Designing a minibinder for an HK97 gp10 family phage protein

The site on this HK97 gp10 family phage protein poses two chemical problems at once. Its extended backbone offers amides and carbonyls that need well-aligned hydrogen-bond partners, while its helices present greasy isoleucine, leucine and valine side chains with glutamates close by. A binder has to cover the nonpolar surface without stranding the polar groups away from water.

Target sequence: MIMVGIKITGIREIESNLNKIIKGTVEKEEKALLEAGELLKKEMQKEVNVSGKKQKHIRDDIKVSTVKEDEYGIKEISVGPGKETGWRAKFLEYGTSKMTAKPFMEKAYRNVKDQIKKKIEGVYKI

Starting minibinder, 87 residues: SLLSDNAAAIIRAAEEAGATPHFQLYQDKDTGDRWLLLVTARRDDKGRPVYRAELYRLRDGERRPTRPYRTVELNAAVYRALVQAIQ

Computed backbone of the complex, before any changes:
């Protein structure tokens, strides 16, 4: 049994409503990604050891990128140290032959990954 | 019947291709043209979801599926929003 209604409208209104839903949903999705990025940024700033000048510089250089789309259409953002501190942050994260790793970025992600998931899933749930 | 032969053929072709169809029928108040909005979900050959919205101008007397007037590829969020809007 199929129950089907017919809506009386115009083609311009059909297309306008379609475009409005697409645009509104894309905007919600991008907003959720940026909010998740800010959450992760704040957690990275909290987790980086601030006992020395180098760690203060890294903390102050953590950035959230704009929303980008890869070649498969998947939206993504990047969160992490900028160009000025990237090498120092890599040494802290992974360690060296003379320095034990203190992976602040990985720990920050673990701390907030469930919160990030809930933010992003909220876009897909109405 | 509420579905024209053309609309039924388009929907059946989507189902035979493995898609889950959702649709809304329209009649243009100015021209009398009839339109089908078809929103589909299917899986590609690697099992990944593929979502599409297609808008068809329906042809009286046509019994075969016709080409869409417009096609839009969707992500999952837009697909769910569109399905809810045409319920």

Every gain, loss and tie described here is a computed estimate rather than a measurement, and so is every structure. Each step is compared with the parent, meaning the best design so far.

Step 1 combines L2F and L82W and scores below the parent. In the binder, Leu2 of helix 1 rests on target Val4, and Leu82 of helix 2 lies against target Leu18 and Ile21. The variant cannot be placed reliably on the target. Aromatic rings may be too bulky for these spots, but either change could be responsible.

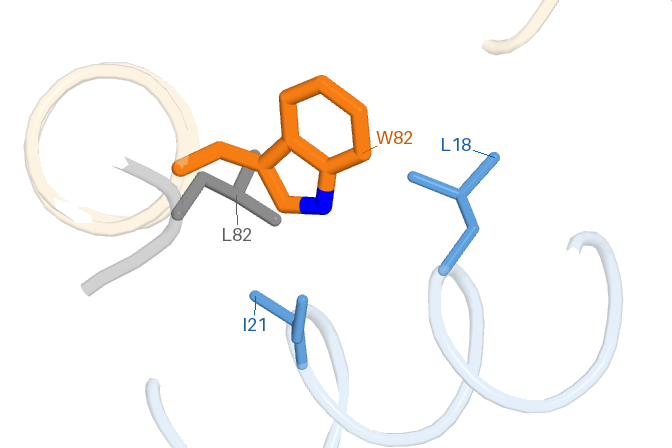
L82W beside target Leu18 and Ile21, with the old side chain gray, the new one orange and target residues blue. In every panel, a dashed line is a polar contact in that particular model; some don't hold up in repeat predictions, and the text doesn't count them.

Step 2, K29Q, also scores below the parent. The binder's Lys29 sits in a loop and makes a backbone-to-backbone hydrogen bond with target Thr9. Glutamine has the same backbone groups, and there is no dependable model of the new complex, so the contacts leave this loss unexplained.

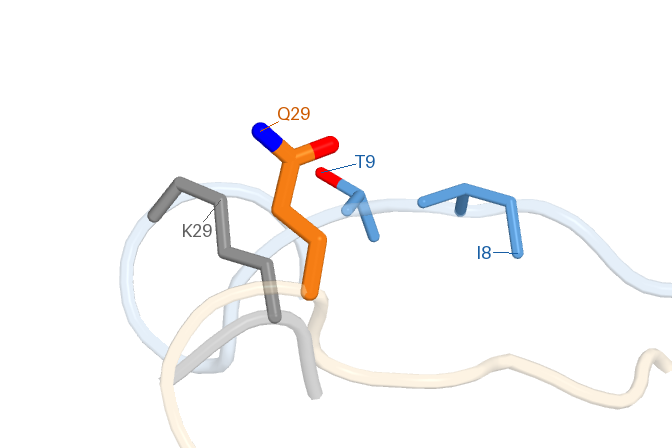
K29Q with target Ile8 and Thr9.

With V78Q, step 3 scores below the parent. Val78, on binder helix 2, packs against target Ile22 and Thr25. Where the glutamine ends up is uncertain, but an amide would probably pay to shed its water on this largely nonpolar patch.

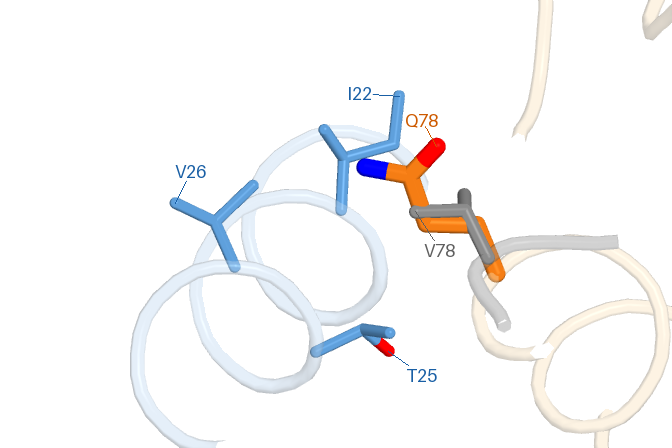
V78Q with target Ile22, Thr25 and Val26.

Step 4 pairs D28T with Y69F, and the result scores below the parent. Asp28 on binder strand 1 hydrogen-bonds to the backbone of target Ile11, while Tyr69 on strand 4 only grazes target Glu15. The changes remove a carboxylate and a phenolic hydroxyl. Either could matter, and the variant's placement is too uncertain to tell which.

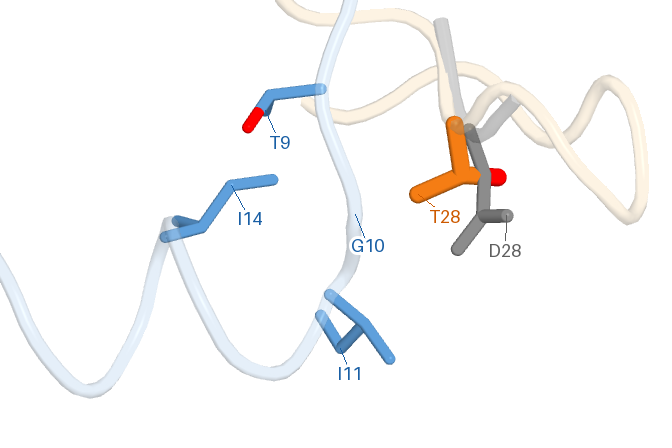
D28T with target Thr9, Gly10, Ile11 and Ile14.

R70N, in step 5, scores below the parent. Arg70 on binder strand 4 forms a salt bridge with target Glu15. No trustworthy arrangement emerges for the variant, but asparagine is short and neutral, so loss of the charge pair is a likely cause.

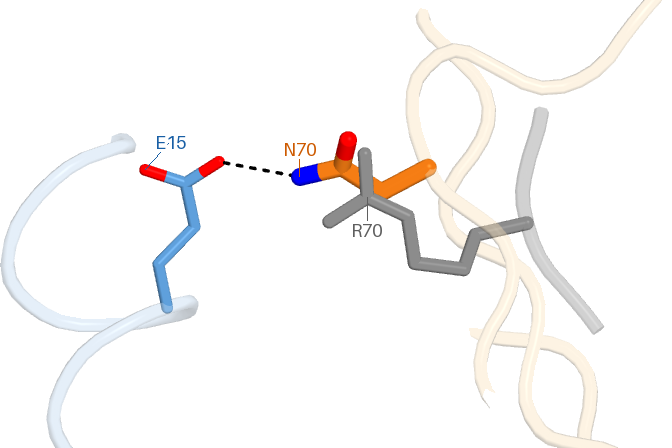
R70N with target Glu15.

Step 6 puts A76V and A81W into binder helix 2 and scores below the parent. Ala76 has no steady partner, and Ala81 just brushes target Ile21 and Thr25. Tryptophan may overfill that gap, although the new complex is poorly defined and the valine cannot be ruled out.

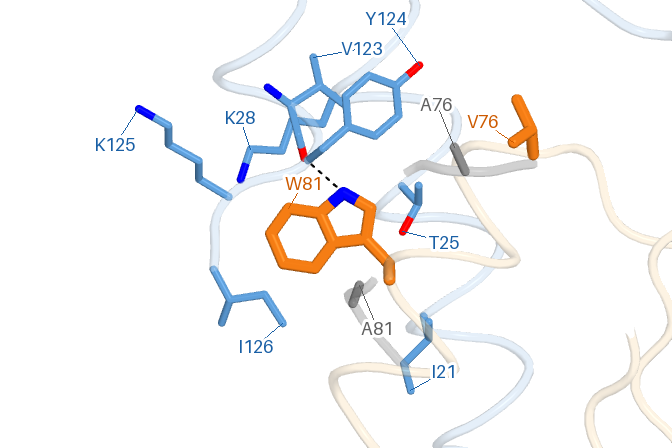
A81W and A76V, with target residues including Ile21, Thr25, Tyr124 and Ile126.

In step 7, L25E scores below the parent. Leu25 on binder strand 1 pairs its backbone with target Lys7 and lays its side chain on target Ile6. The variant has no clear docking position. Plausibly, a charge next to isoleucine spoils the packing that shelters the strand pairing.

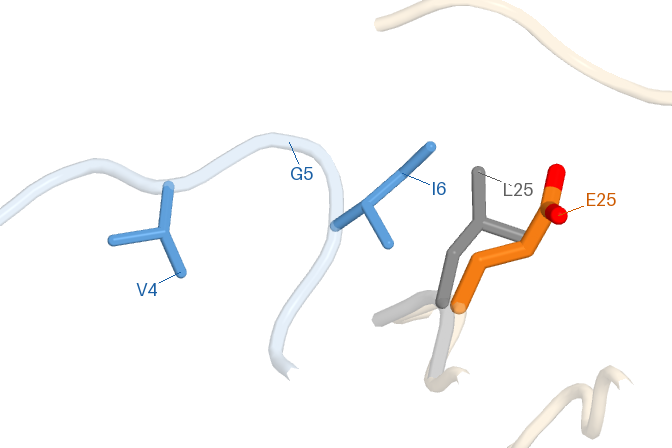
L25E with target Val4, Gly5 and Ile6.

Step 8, L2S, scores about level with the parent. The binder's Leu2 touches target Val4, whereas the small, polar serine makes no lasting contact, which suggests that this bit of packing is dispensable. The starting design remains the parent.

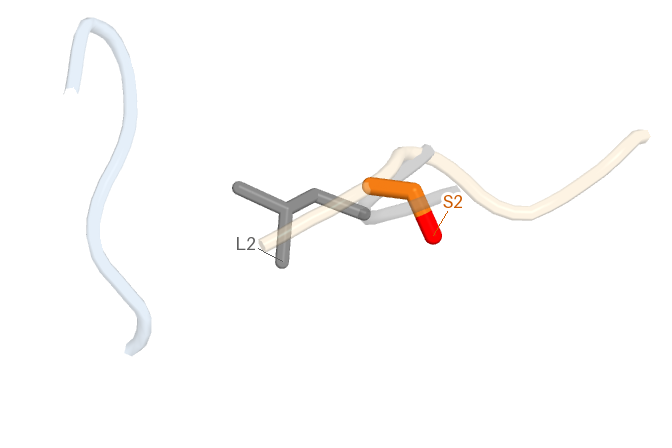
L2S, with the old binder laid onto the new pose and no target residue near enough to draw.

Step 9, R80Y, scores above the parent. Arg80 on binder helix 2 packs against target Tyr124, while the new tyrosine only skims target Tyr124 and Ile126. A neutral ring may suit those neighbours better than a charge, but such light contact does not really explain the gain. R80Y is carried forward.

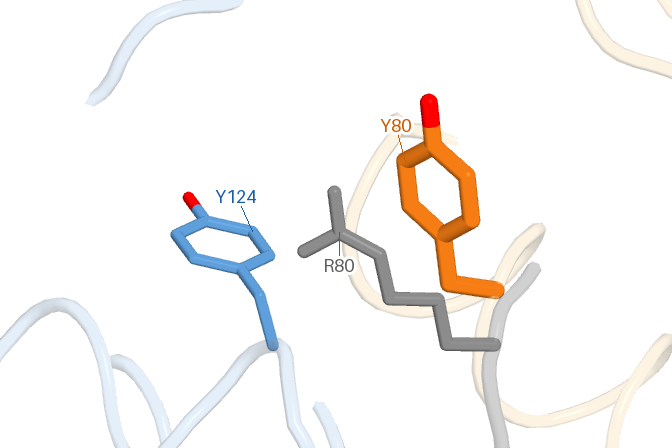
R80Y with target Tyr124.

L2P and A81V come together in step 10, which scores above the parent. Proline gives up the binder's contact with target Val4, as serine did. On helix 2, Ala81 packs only against target Thr25, whereas valine also reaches target Tyr124 and Ile126. In addition, binder Tyr80 settles onto target Tyr124, and binder Leu74 onto target Ile22. A modest branched side chain may fill a space too small for tryptophan, though neither is tested alone. Both changes are kept.

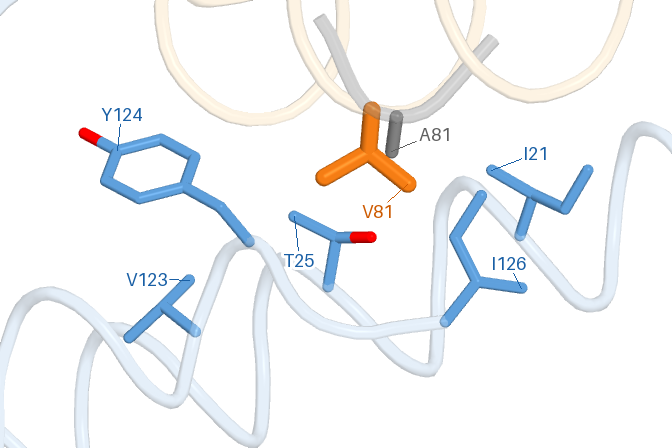
A81V with target Ile21, Thr25, Val123, Tyr124 and Ile126.

Step 11 introduces R48E and scores below the parent, so it is dropped. Arg48 on binder strand 3 lies against target Tyr72, and glutamate finds no steady partner. Arginine stacks well on aromatic rings, while a carboxylate may be repelled by the neighbouring target Glu71.

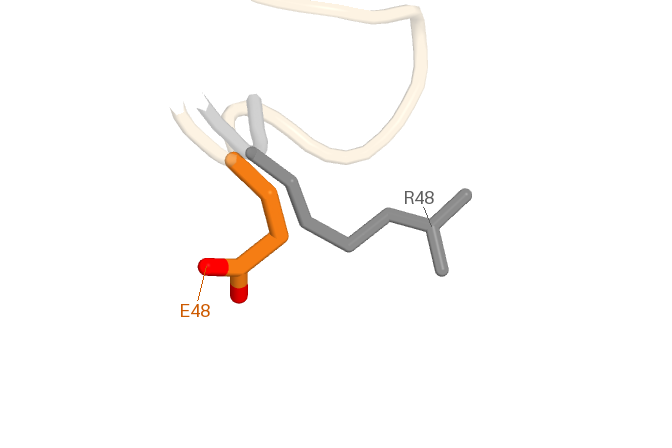
R48E, with the old binder overlaid on the new pose and no target residue within drawing range.

F23M leaves step 12 roughly tied with the parent. At this position on binder strand 1, phenylalanine and methionine both pack against target Val4, so nonpolar surface seems to be enough, with or without a ring. The parent keeps Phe23.

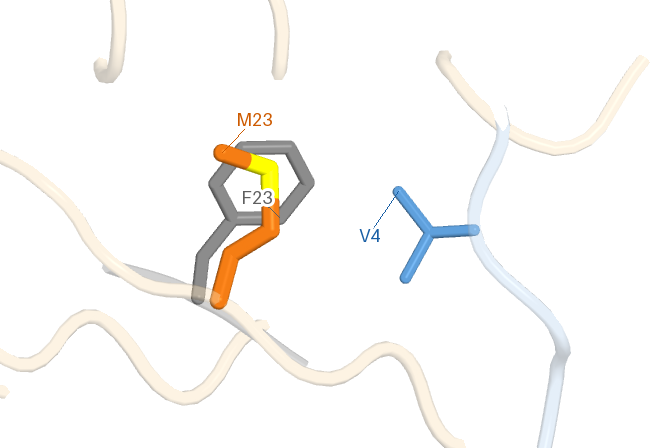
F23M with target Val4.

Step 13 makes W35Y and Q87L and scores below the parent. Trp35 on binder strand 2 covers target Ile11 and Ile14, but the smaller tyrosine reaches only Ile11. Binder Leu55 also loses both isoleucines, and Arg70 loses its salt bridge to target Glu15. New contacts from binder Lys29, Arg48 and Tyr69 to target Thr9, Glu71 and Glu15, respectively, apparently do not compensate. The binder's terminal residue 87 has no steady contact in either form, making the smaller ring the likelier cause, though that is unproven. Neither change is kept.

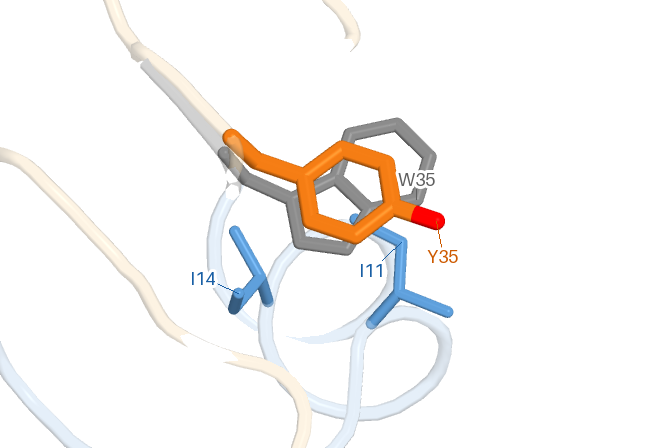
W35Y with target Ile11 and Ile14.

Step 14 makes P49V and scores above the parent. Pro49 on binder strand 3 hardly reaches target Tyr72. Valine packs against that ring and forms a backbone hydrogen bond with target Glu71. Unlike proline, valine has a backbone NH and favors strands, which probably helps it pair with this stretch of the target. Binder Tyr51 and Ala76 also gain hydrogen bonds to the backbones of target Tyr72 and Gly73, respectively. Meanwhile binder Asp28 meets target Gly10, and binder Arg48 leaves target Tyr72. This design becomes the parent.

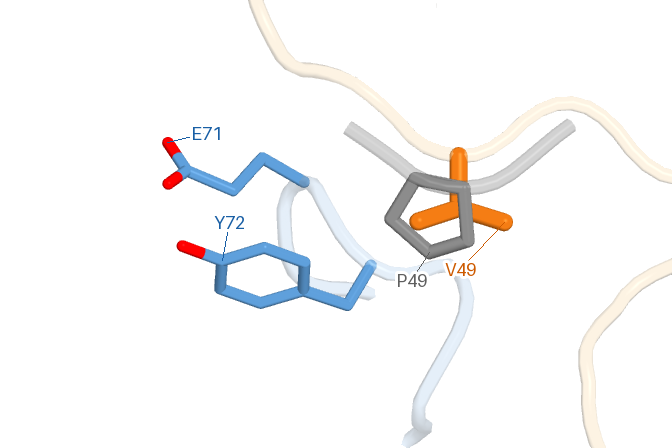
P49V with target Glu71 and Tyr72.

In step 15, R34Q scores about the same as the parent and is not retained. Both side chains, on binder strand 2, make only glancing contact with target Ile6, so the charge seems to matter little here.

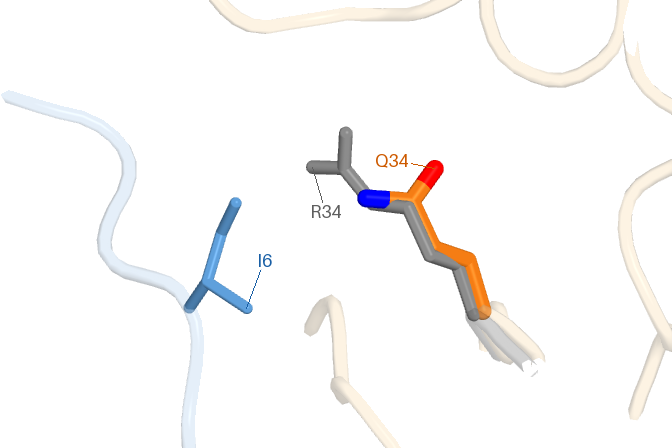
R34Q with target Ile6.

Step 16 changes two binder loop residues, E62G and L74M, and scores above the parent. Position 62 has no steady target contact before or after, and methionine loses the packing that Leu74 has on target Ile22. Binder Asn75 gains a hydrogen bond to the backbone of target Gly73, and the contact with target Gly10 passes from binder Asp28 to Lys29. A loop adjustment may be helping, but the contacts give no clear explanation and neither change can take the credit alone. Both go forward.

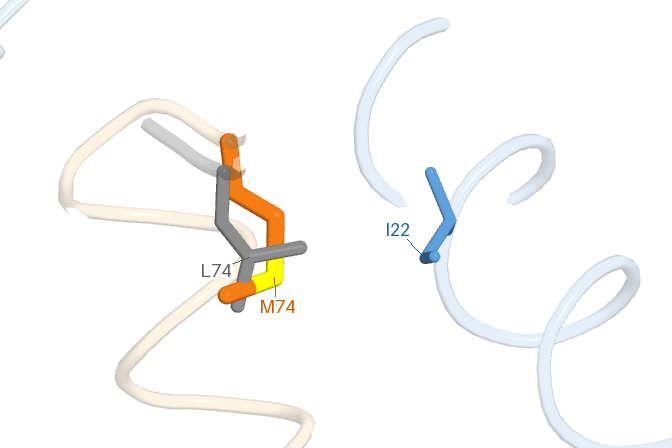
L74M with target Ile22.

With R70Y, step 17 scores far below the parent and is discarded. By now the binder's Arg70 both pairs with target Glu15 and hydrogen-bonds to target Asn19. The tyrosine variant yields no credible bound arrangement. Since asparagine also loses here, the position appears to need arginine's combination of reach and positive charge.

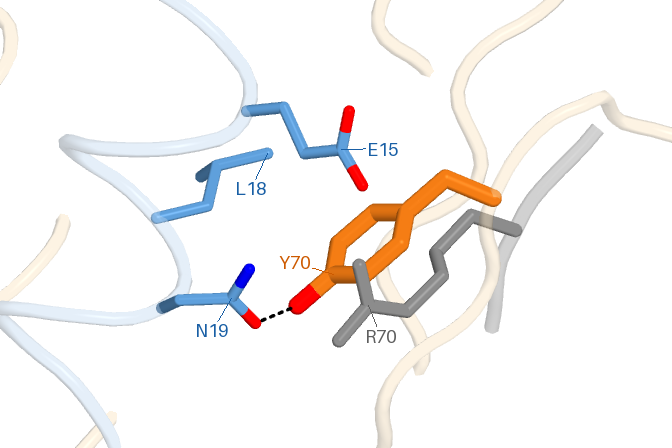
R70Y with target Glu15, Leu18 and Asn19.

Step 18, Y26L with Y51K, scores far below the parent. Tyr26 on binder strand 1 spans target Lys7, Thr9 and Ile14, and leucine no longer reaches Thr9. Nearby, binder Gln24 loses its hydrogen bond to target Gly5, while Gln27 and Lys29 stop packing on target Ile8 and Gly10. Binder Phe23 and Leu55 do pick up target Ile2 and Ile11, respectively. On binder strand 3, Lys51 preserves the hydrogen bond to the backbone of target Tyr72. The losses cluster around position 26, suggesting that its broad ring helps seat the strand, but Y51K may contribute too. Neither change is kept.

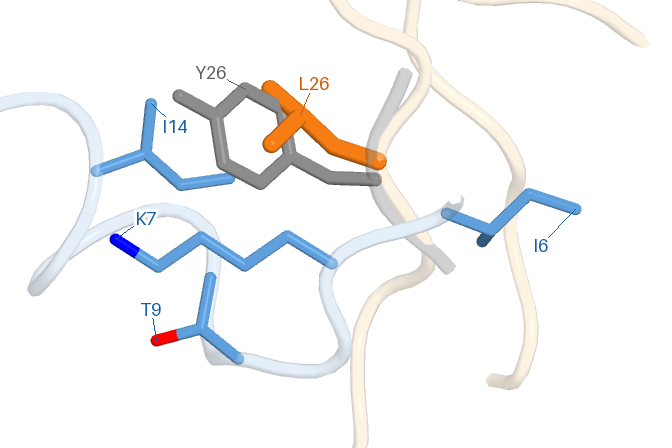
Y26L with target Ile6, Lys7, Thr9 and Ile14.

The best design overall comes from step 16 and carries L2P, P49V, E62G, L74M, R80Y and A81V. It scores far above the start, and its interface is predicted with confidence.

Final sequence: SPLSDNAAAIIRAAEEAGATPHFQLYQDKDTGDRWLLLVTARRDDKGRVVYRAELYRLRDGGRRPTRPYRTVEMNAAVYYVLVQAIQ

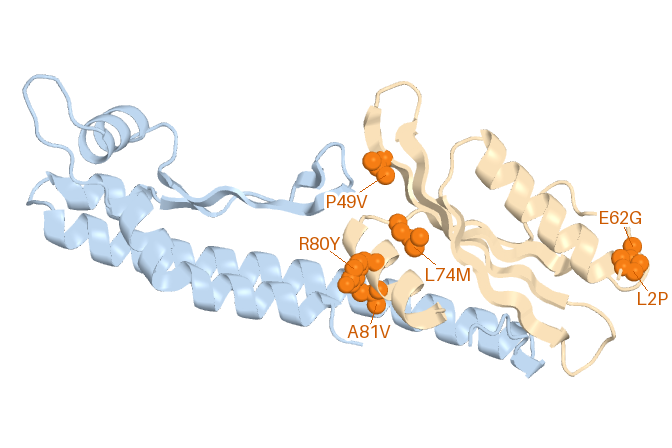
The whole final complex, with the target pale blue, the binder pale orange and side chains that differ from the start as orange spheres.

For this target, the predictions favor a binder that pairs backbones in two places. Binder residues 24 to 29 run along target Gly5 to Gly10, supported by a nonpolar Leu25 and an aromatic Tyr26. Binder Val49, Tyr51, Asn75 and Ala76 hydrogen-bond to the backbone of target Glu71 to Gly73, with a strand-friendly residue preferred over proline at 49.

Around those pairings, they favor hydrophobic side chains sized to the space: a large Trp35 over target Ile11 and Ile14, and aliphatic Val78, Val81 and Leu82 against the surface formed by target Leu18, Ile21, Ile22, Thr25, Tyr124 and Ile126. Tyrosine is preferred to arginine at binder position 80, while position 70 wants a long, positive side chain facing target Glu15 and Asn19. Binder positions 2, 23 and 34 tolerate some variation. The predictions argue against glutamate at binder positions 25 or 48, glutamine at 29 or 78, and neutral replacements for Arg70. With less certainty, because those changes come in pairs, they also discourage shrinking Tyr26 or Trp35 and placing tryptophan at 81 or 82.